# Mutations in an antibody Fv directed at Fumarase D

The target is Fumarase D, a bacterial protein, and the sequence used here may represent one domain of it. The site is a mostly helical surface where hydrophobic side chains lie among acidic and other polar ones.

Target sequence: MISERVSDAYVYGEICQAIGRAAVLLCKSGEPVTKEAIQVMLEIYWEQQNDDFMNVIYEKAINALD

Starting Fv: VH: EVHLVESGGGLVQPGRSLRLSCAASGFTISKSSQHWVRQAPGKGLEWVSDIRGFRGRKGYADSVKGRFTVSRDNAKNSLYLQMNSLRGEDTAIYYCAKINGFPPFVPSFYSSVWGQGTTVTVSS VL: DIQMTQSPILLSASVGDRVTITCRASQSGTHRLNWYQQRTNGSPRLLIYAASNLQSGVPSRFSGSGSGTDFTLTINSLQPDDEADYYCQQHEITPQWTFGAGTRLEIK

Computed backbone of the complex, before any changes:
């Protein structure tokens, strides 16, 4: 895991953007917008790339919706 | 090359337990979603269970909920299905499947890889 | 539970024909629908994902259409290798898949 000097505010912004993008895409596809559906979307994004920073963002976003 | 190989099927009496394995090669099992799908003799396909994500989110069909447990071992790159309290209606070929690229608005290519199946017969 | 009703259950056709298999979901919704082919003694093979997208390596004579509750798989210019069972499968974002009962396609 990359330990970064990135501010907490920047990380929080990335988490919110990931959640927001997932919610918008669910709306556009006609899928129900529920916290479970957003979590599944974020799990799919997590599965489809190997960027260490973005992995942390998706993991935090998924957990934030618990 | 991506491969899935099921094993652990056999003949068991009702009420007994059996554990199926699905060995994955060519990809990292934790970086995709895995499914168990079964097919009773002469019948269609029936979804049984899945596992996905870094936390291993699990799902079960109502017909198996409480009796079956899906799991994975990332070190062995393997998927498991623990089947307890087996019944005659659990008799089937059990397939494991790898599904990626869903939902359709995700940019990566959708893929579906299935194993050859392992046969479970529950007979009194 | 969402139920998928396929029709016909059995379809008999000749090489070169255009055939249509339909799948109806019991509830109107946002479900994405996949189509699978299963030849005798074979594992399922994905043909169409999300109602209308052709999977890589699948011949272009296969196509899918539909939305909401009604979905169609069409095979143009039927080939002998198309003899198989065909299944629709609905796929919600949350994890319950449901398969149709299947359509057996026989080639005369």
């Amino acid at each position: 895991m990359i330990s970064e000097r990135v501010s907490d505010a920047y990380v929080y912004g990335e988490i919110c953007q990931a959640i927001g993008r997932a919610a918008v895409l669910l709306c556009k596809s006609g899928e129900p917008v529920t916290k479970e559906a957003i979590q599944v979307m974020l799990e799919i994004y997590w599965e489809q790339q190997n960027d260490d920073f973005m992995n942390v963002i998706y993991e935090k976003a998924i957990n934030a919706l618990d | 090359e991506v491969h899935l190989v099921e094993s652990g099927g056999g003949l068991v009496q009702p009420g007994r337990s059996l554990r199926l394995s699905c060995a994955a090669s060519g990809f990292t099992i934790s970086k995709s979603s895995q499914h168990w799908v079964r097919q009773a003799p002469g019948k269609g396909l029936e979804w049984v269970s899945d596992i996905r994500g870094f936390r291993g989110r699990k799902g079960y069909a109502d017909s198996v909920k409480g009796r079956f447990t899906v799991s994975r071992d990332n070190a062995k790159n393997s998927l498991y299905l623990q089947m307890n309290s087996l019944r005659g209606e659990d008799t089937a070929i059990y397939y494991c499947a790898k599904i990626n690229g869903f939902p359709p608005f995700v940019p990566s290519f959708y893929s579906s890889v299935w194993g050859q199946g392992t046969t479970v017969t529950v007979s009194s | 539970d969402i139920q998928m009703t396929q029709s016909p259950i059995l379809l008999s056709a000749s090489v070169g024909d255009r055939v249509t298999i339909t799948c109806r979901a019991s509830q109107s919704g946002t479900h994405r629908l996949n189509w699978y082919q299963q030849r005798t003694n074979g594992s399922p093979r994905l043909l169409i994902y999300a109602a209308s997208n052709l999977q890589s390596g699948v011949p272009s004579r296969f196509s899918g259409s539909g939305s909401g509750t009604d979905f169609t798989l069409t095979i143009n210019s039927l080939q002998p290798d198309d003899e198989a069972d065909y299944y629709c499968q609905q796929h919600e974002i949350t994890p319950q898949w449901t398969f149709g009962a299947g359509t057996r396609l026989e080639i005369k």

All structures and binding effects described here are computational predictions, not measurements. Numbering is sequential along each chain. Binder residues carry the prefix VH or VL, and residues without a prefix belong to the target. Each variant is built on, and compared with, the best design so far.

## 1. VH K31R + VH F54Y

VH K31 in CDR-H1 rests against target W46 and hydrogen-bonds to N55 and the backbones of W46 and Q49. VH F54 in CDR-H2 covers W46, E59 and I62. The variant is predicted to bind worse and is dropped. Its pose is uncertain, so the cost of these conservative changes remains unexplained.

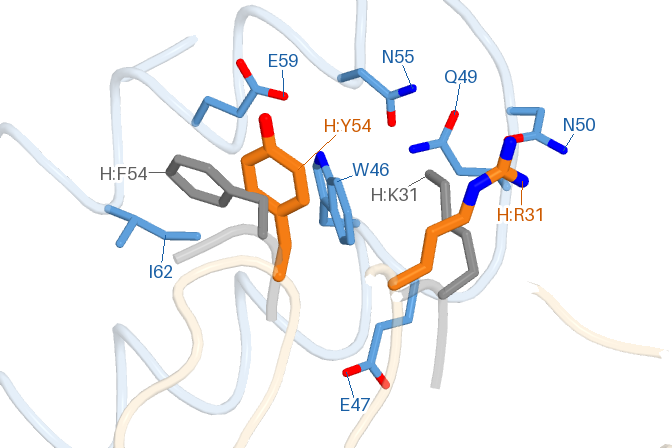
VH K31R + VH F54Y overlaid on the earlier pose near target W46, N55 and I62, with old side chains gray, new ones orange and target residues blue. Dashes in these pictures mark polar contacts in a single prediction; the text goes by what most predictions agree on, which may be fewer bonds.

## 2. VH R55I + VL R32H

VH R55 in CDR-H2 contacts I62, hydrogen-bonds to N63 and forms a salt bridge with D66. VL R32 in CDR-L1 grazes E31. Predicted binding is reduced, and the starting design stays. No reliable pose emerges, but removing positive charge near acidic residues is a plausible cause.

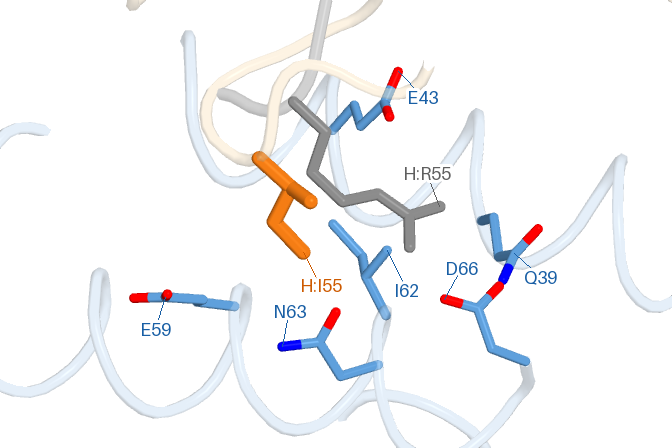
VH R55I near target I62, N63 and D66.

## 3. VH F105D + VH V106N

In CDR-H3, VH F105 lies against L25 and S29, while VH V106 has no persistent target contact. Predicted binding is improved, and both mutations are carried forward. VH D105 retains only L25, and VH N106 finds no stable partner. The loop becomes more polar, but its contacts do not explain the gain.

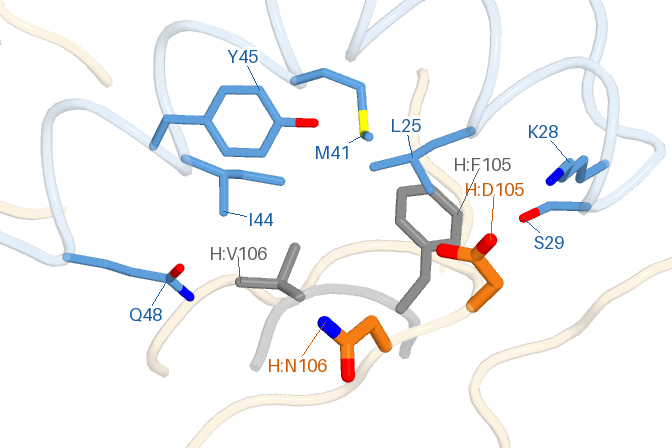
VH F105D + VH V106N near target L25, S29 and Q48.

## 4. VH S30H + VH F54N

VH S30 in CDR-H1 brushes W46, which VH F54 contacts along with E59 and I62. The pair is predicted to destabilize the complex and is discarded. The variant cannot be placed reliably, though a polar asparagine may be a poor partner for hydrophobic W46 and I62.

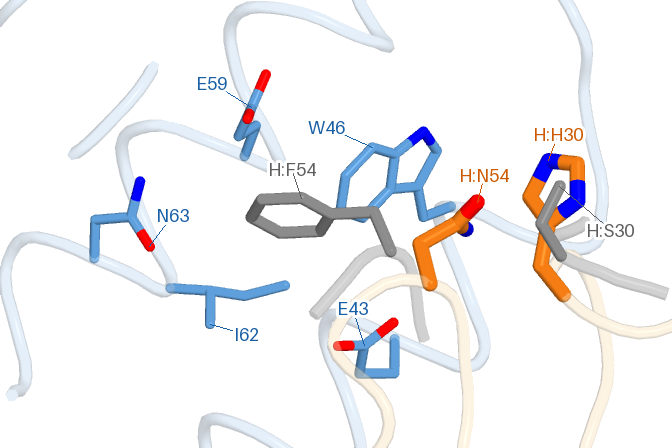
VH S30H + VH F54N near target W46, E59 and I62.

## 5. VH P103V + VL E92T

VH P103 in CDR-H3 now touches Y45, and VL E92 in CDR-L3 has no consistent partner. The variant is predicted to bind better and becomes the best design so far.

VH V103 nestles against M41, I44 and Y45, VL T92 grazes E31, and VH N106 gains a hydrogen bond to Q48. Contacts from VH R55 to I62 and VH P104 to M41 disappear. Valine's coverage of the hydrophobic patch may help, as may removing a negative charge near E31.

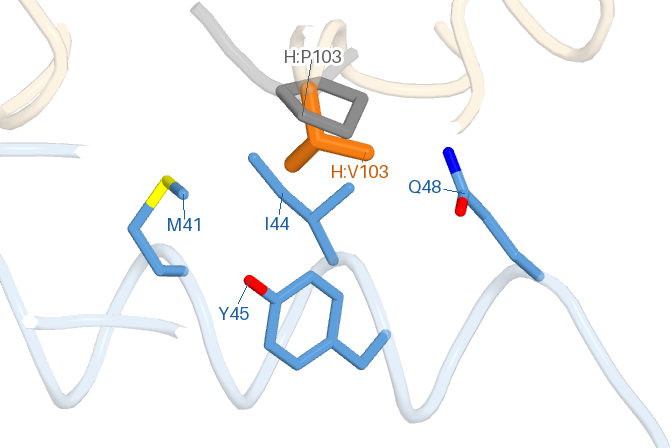
VH P103V near target M41, I44 and Y45.

## 6. VH P107V + VL I93L

VH P107 in CDR-H3 makes no lasting contact, whereas VL I93 in CDR-L3 sits among L26, E31, A37, V40 and M41. Predicted binding is weaker, so the variant is set aside. VL L93 loses L26 and E31, VH V107 remains unengaged, and VH R57 in CDR-H2 loses its packing against E43. Either the narrower contact or a loop loosened by losing proline could be responsible.

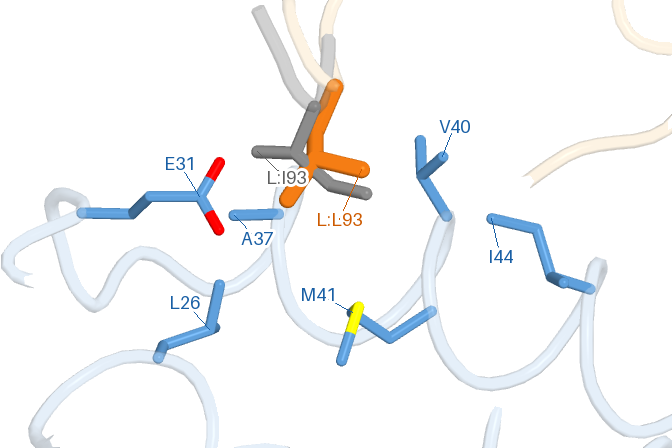
VL I93L near target L26, E31, A37, V40 and M41.

## 7. VH R52S + VH G53D + VH F102Y

In CDR-H2, VH R52 lies along V40 and E43, and the VH G53 backbone hydrogen-bonds to E47. VH F102 in CDR-H3 skims I44. The variant is predicted to bind worse and is not kept.

VH S52 hardly reaches E43, and VH Y102 still only skims I44. VH D53 touches W46 but loses the E47 bond and brings its carboxylate near E43 and E47. VH R55 also loses its N63 bond, and VH R57 its packing against V40 and E43. Charge repulsion probably contributes.

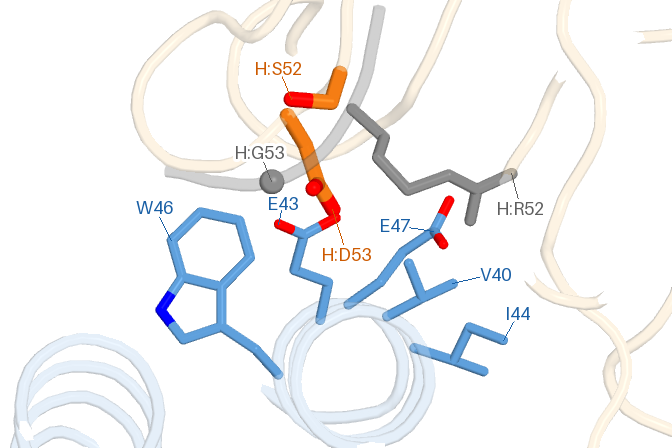
VH R52S + VH G53D near target V40, E43, W46 and E47.

## 8. VH F54P + VL T30R

VH F54 spans W46, E59 and I62, while VL T30 in CDR-L1 currently has no stable contact. Predicted binding is much weaker, and the variant is dropped.

VH P54 reaches only W46, and VL R30 finds no partner. VH G53 loses its E47 bond, and VH K31 trades its W46 and N55 hydrogen bonds for bonding to N50. New contacts form from VH S32 to E47 and VH R55 to I62. With these neighbors, proline may shift the loop unfavorably.

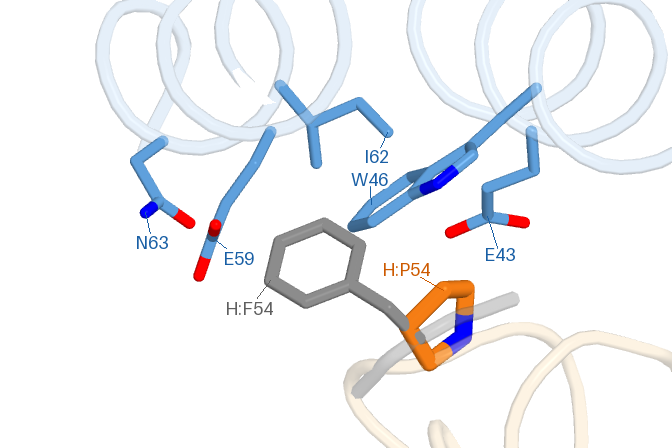
VH F54P near target W46, E59 and I62.

## 9. VH R55E + VH R57Y + VH D105I

VH R55 bonds to N63 and D66. VH R57 lies across Q39, V40 and E43, with a hydrogen bond to Q39 and a salt bridge to E43. VH D105 touches L25 and now pairs with R21. The mutations are predicted to destabilize the complex greatly and are rejected. The pose is unresolved, but each removes a salt-bridging side chain, and VH E55 could repel D66.

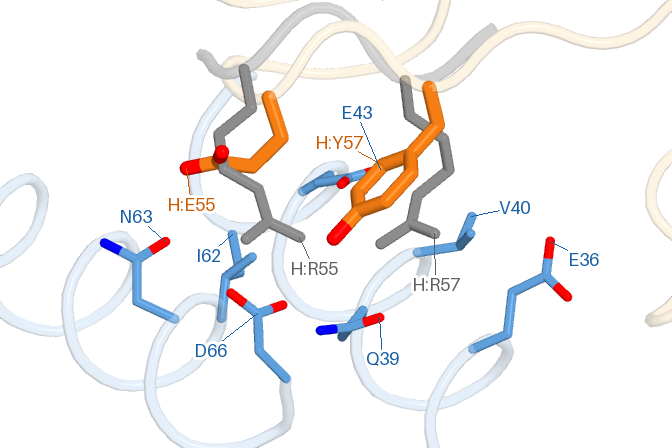
VH R55E + VH R57Y overlaid on the earlier pose near target Q39, E43, N63 and D66.

## 10. VH S33R + VH F54L + VH R57M

VH S33 in CDR-H1 lightly touches E47, VH F54 covers W46, E59 and I62, and VH R57 engages Q39, V40 and E43. Predicted binding is reduced, leaving the best design so far in place.

VH R33 forms a salt bridge with E47, but VH L54 misses I62 and VH M57 only grazes E43. VH R55 regains I62 and loses its N63 bond. The CDR-H2 losses appear to outweigh the new bridge.

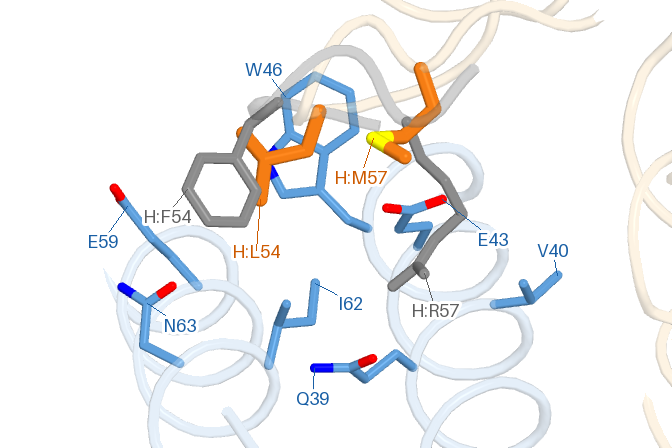
VH F54L + VH R57M near target Q39, E43, W46 and I62.

## 11. VH S32Y + VH F54L + VH F102L

VH S32 in CDR-H1 and VH F102 make marginal contact with E47 and I44, respectively, while VH F54 rests on W46, E59 and I62. The variant is predicted to bind far worse and is discarded. Without a dependable pose, crowding by tyrosine and a poorer fit of VH L54 are only possibilities.

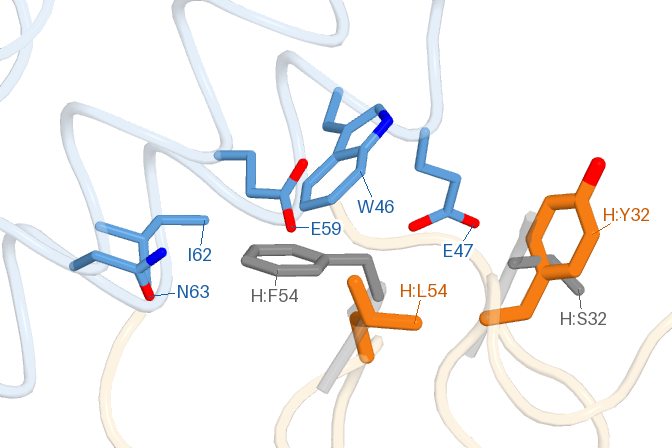
VH S32Y + VH F54L near target W46, E47 and I62.

## 12. VH S32N + VH R55L

VH S32 just reaches E47, and VH R55 bonds to N63 and D66. Predicted binding is sharply reduced, and neither mutation is kept. The geometry is uncertain, but leucine cannot reproduce arginine's polar bonds, which likely accounts for part of the loss.

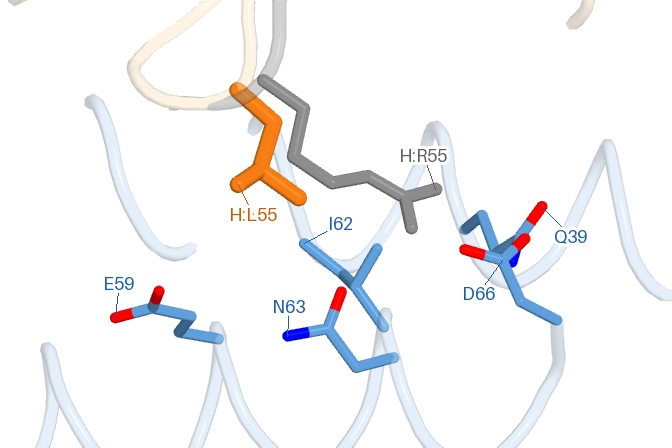
VH R55L near target I62, N63 and D66.

## 13. VH G53P + VH F54P + VL I93L

The VH G53 backbone bonds to E47, VH F54 contacts W46, E59 and I62, and VL I93 contacts L26, E31, A37, V40 and M41. The combination is predicted to stabilize the complex and becomes the best design so far.

VH P53 meets W46, VH P54 keeps the phenylalanine's partners, and VL L93 retains A37, V40 and M41. E47 now contacts VH S32 and bonds to the VH S33 backbone. VH R55 regains I62, although VH K31 loses its hydrogen bonds. VH F54P and VL I93L accompany weaker predicted binding in variants 8 and 6, so context seems to matter: adjacent prolines may hold CDR-H2 in a shape that fits W46.

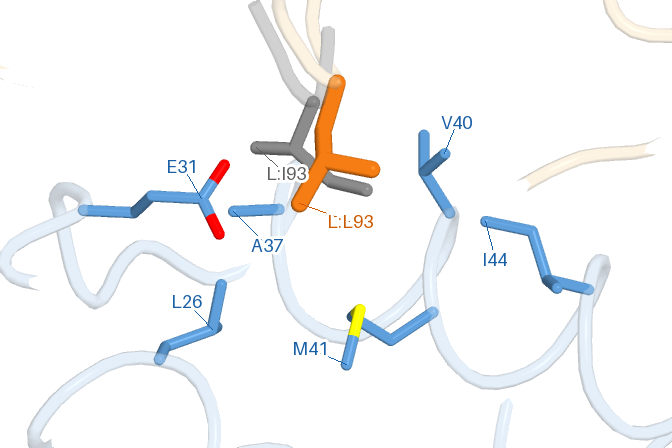
VL I93L near target L26, E31, A37, V40 and M41.

## 14. VH R55L + VL R32H

VH R55 engages I62, N63 and D66, and VL R32 now lies against E31 in a salt bridge. The variant is predicted to bind worse and is dropped. VH L55 keeps only I62, and VL H32 loses regular contact with the target. Among smaller shifts, VH R57 and VL L93 leave V40. The lost salt bridges are the likely cause.

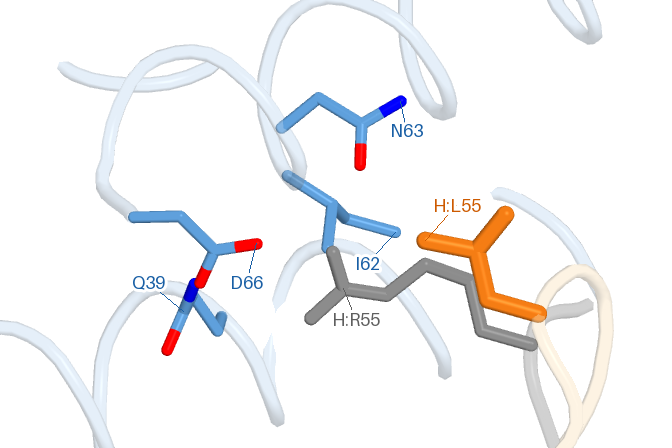
VH R55L near target Q39, I62, N63 and D66.

## 15. VH S33A + VH F109L

VH S33 hydrogen-bonds to E47 through backbone and side chain, and VH F109 in CDR-H3 leans on Q48. Predicted binding is essentially unchanged, and the mutations are not adopted. VH A33 preserves the backbone bond, VH L109 still meets Q48, and VH P54 adds contact with E43. The hydroxyl and the aromatic ring appear dispensable.

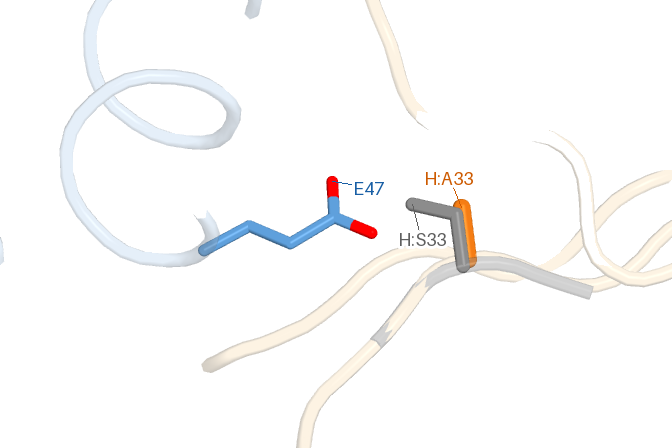
VH S33A beside target E47.

## 16. VH S32A + VH P53Q + VH R55K

VH S32 contacts E47, VH P53 contacts W46, and VH R55 engages I62, N63 and D66. Predicted binding is far weaker, so the variant is rejected.

VH A32 only grazes E47, yet VH Q53 and VH K55 preserve their predecessors' interactions. VH K31 recovers bonds to the W46 and Q49 backbones, while VH R57 loses packing against V40 and E43. These contacts poorly explain so large a drop, though lost proline rigidity may contribute.

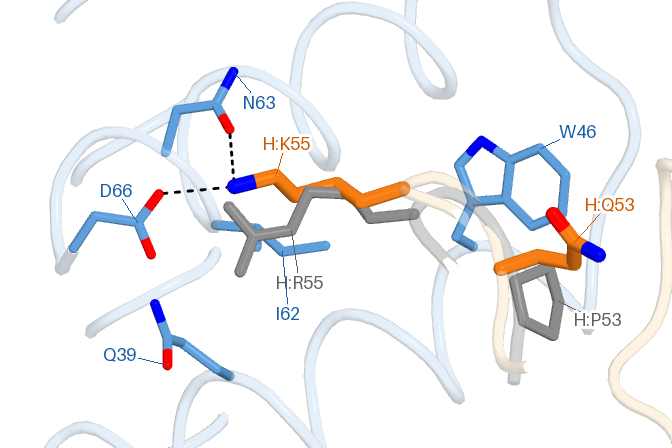
VH P53Q + VH R55K near target W46, I62, N63 and D66.

## 17. VH R52W + VH V103F

VH R52 touches V40, and VH V103 fits against M41, I44 and Y45. The pair is predicted to destabilize the complex markedly and is not kept. VH W52 moves onto E43 and I44, and VH F103 onto L25 and M41. VH R57 loses its Q39 bond and V40 contact, and VH N106 its packing against Q48. The large rings probably disturb the surrounding fit.

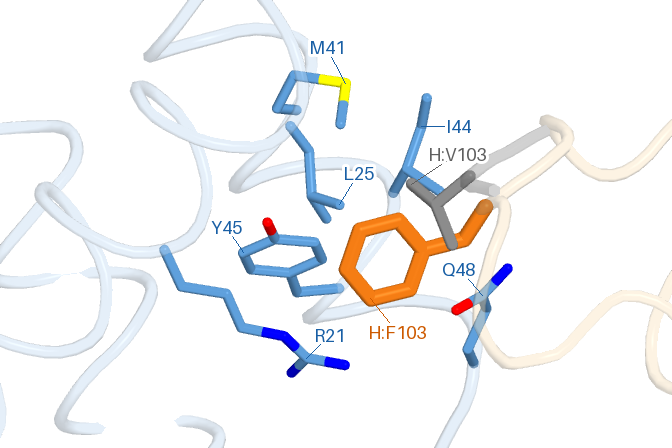
VH V103F near target L25, M41, I44 and Y45.

## The final design and what the predictions favor

Variant 13 is the best overall and is predicted to bind far better than the starting Fv, with moderate confidence in its modelled interface. It carries VH G53P + VH F54P + VH P103V + VH F105D + VH V106N + VL E92T + VL I93L.

Final Fv: VH: EVHLVESGGGLVQPGRSLRLSCAASGFTISKSSQHWVRQAPGKGLEWVSDIRPPRGRKGYADSVKGRFTVSRDNAKNSLYLQMNSLRGEDTAIYYCAKINGFVPDNPSFYSSVWGQGTTVTVSS VL: DIQMTQSPILLSASVGDRVTITCRASQSGTHRLNWYQQRTNGSPRLLIYAASNLQSGVPSRFSGSGSGTDFTLTINSLQPDDEADYYCQQHTLTPQWTFGAGTRLEIK

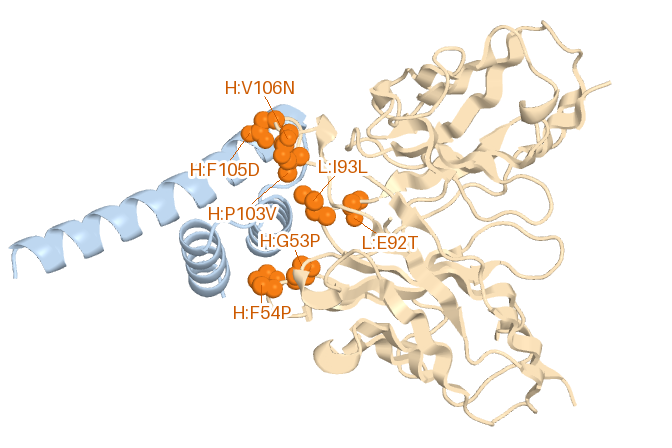
The final complex, with the target pale blue, the binder pale orange and side chains that differ from the start as orange spheres.

Every variant combines mutations, so preferences at single positions are inferences. The predictions favor arginines facing the target's acidic residues: VH R55 at N63 and D66, VH R57 at E36, Q39 and E43, and VL R32 at E31. Other polar contacts come from VH D105 at R21, VH N106 at Q48 and the VH S33 backbone at E47.

On the hydrophobic patches, the predictions favor compact nonpolar side chains. These are valine at VH 103 against M41, I44 and Y45, paired prolines at VH 53 and 54 over W46 and I62, and leucine or isoleucine at VL 93 against A37, V40 and M41.

The predictions argue against replacing the arginines at VH 52, 55 and 57 or VL 32, adding acidic residues at VH 53 or 55, and placing large rings at VH 32, 52 or 103. They also disfavor proline at VH 54 without its neighbor at VH 53, since both variants with that arrangement are predicted to bind far worse.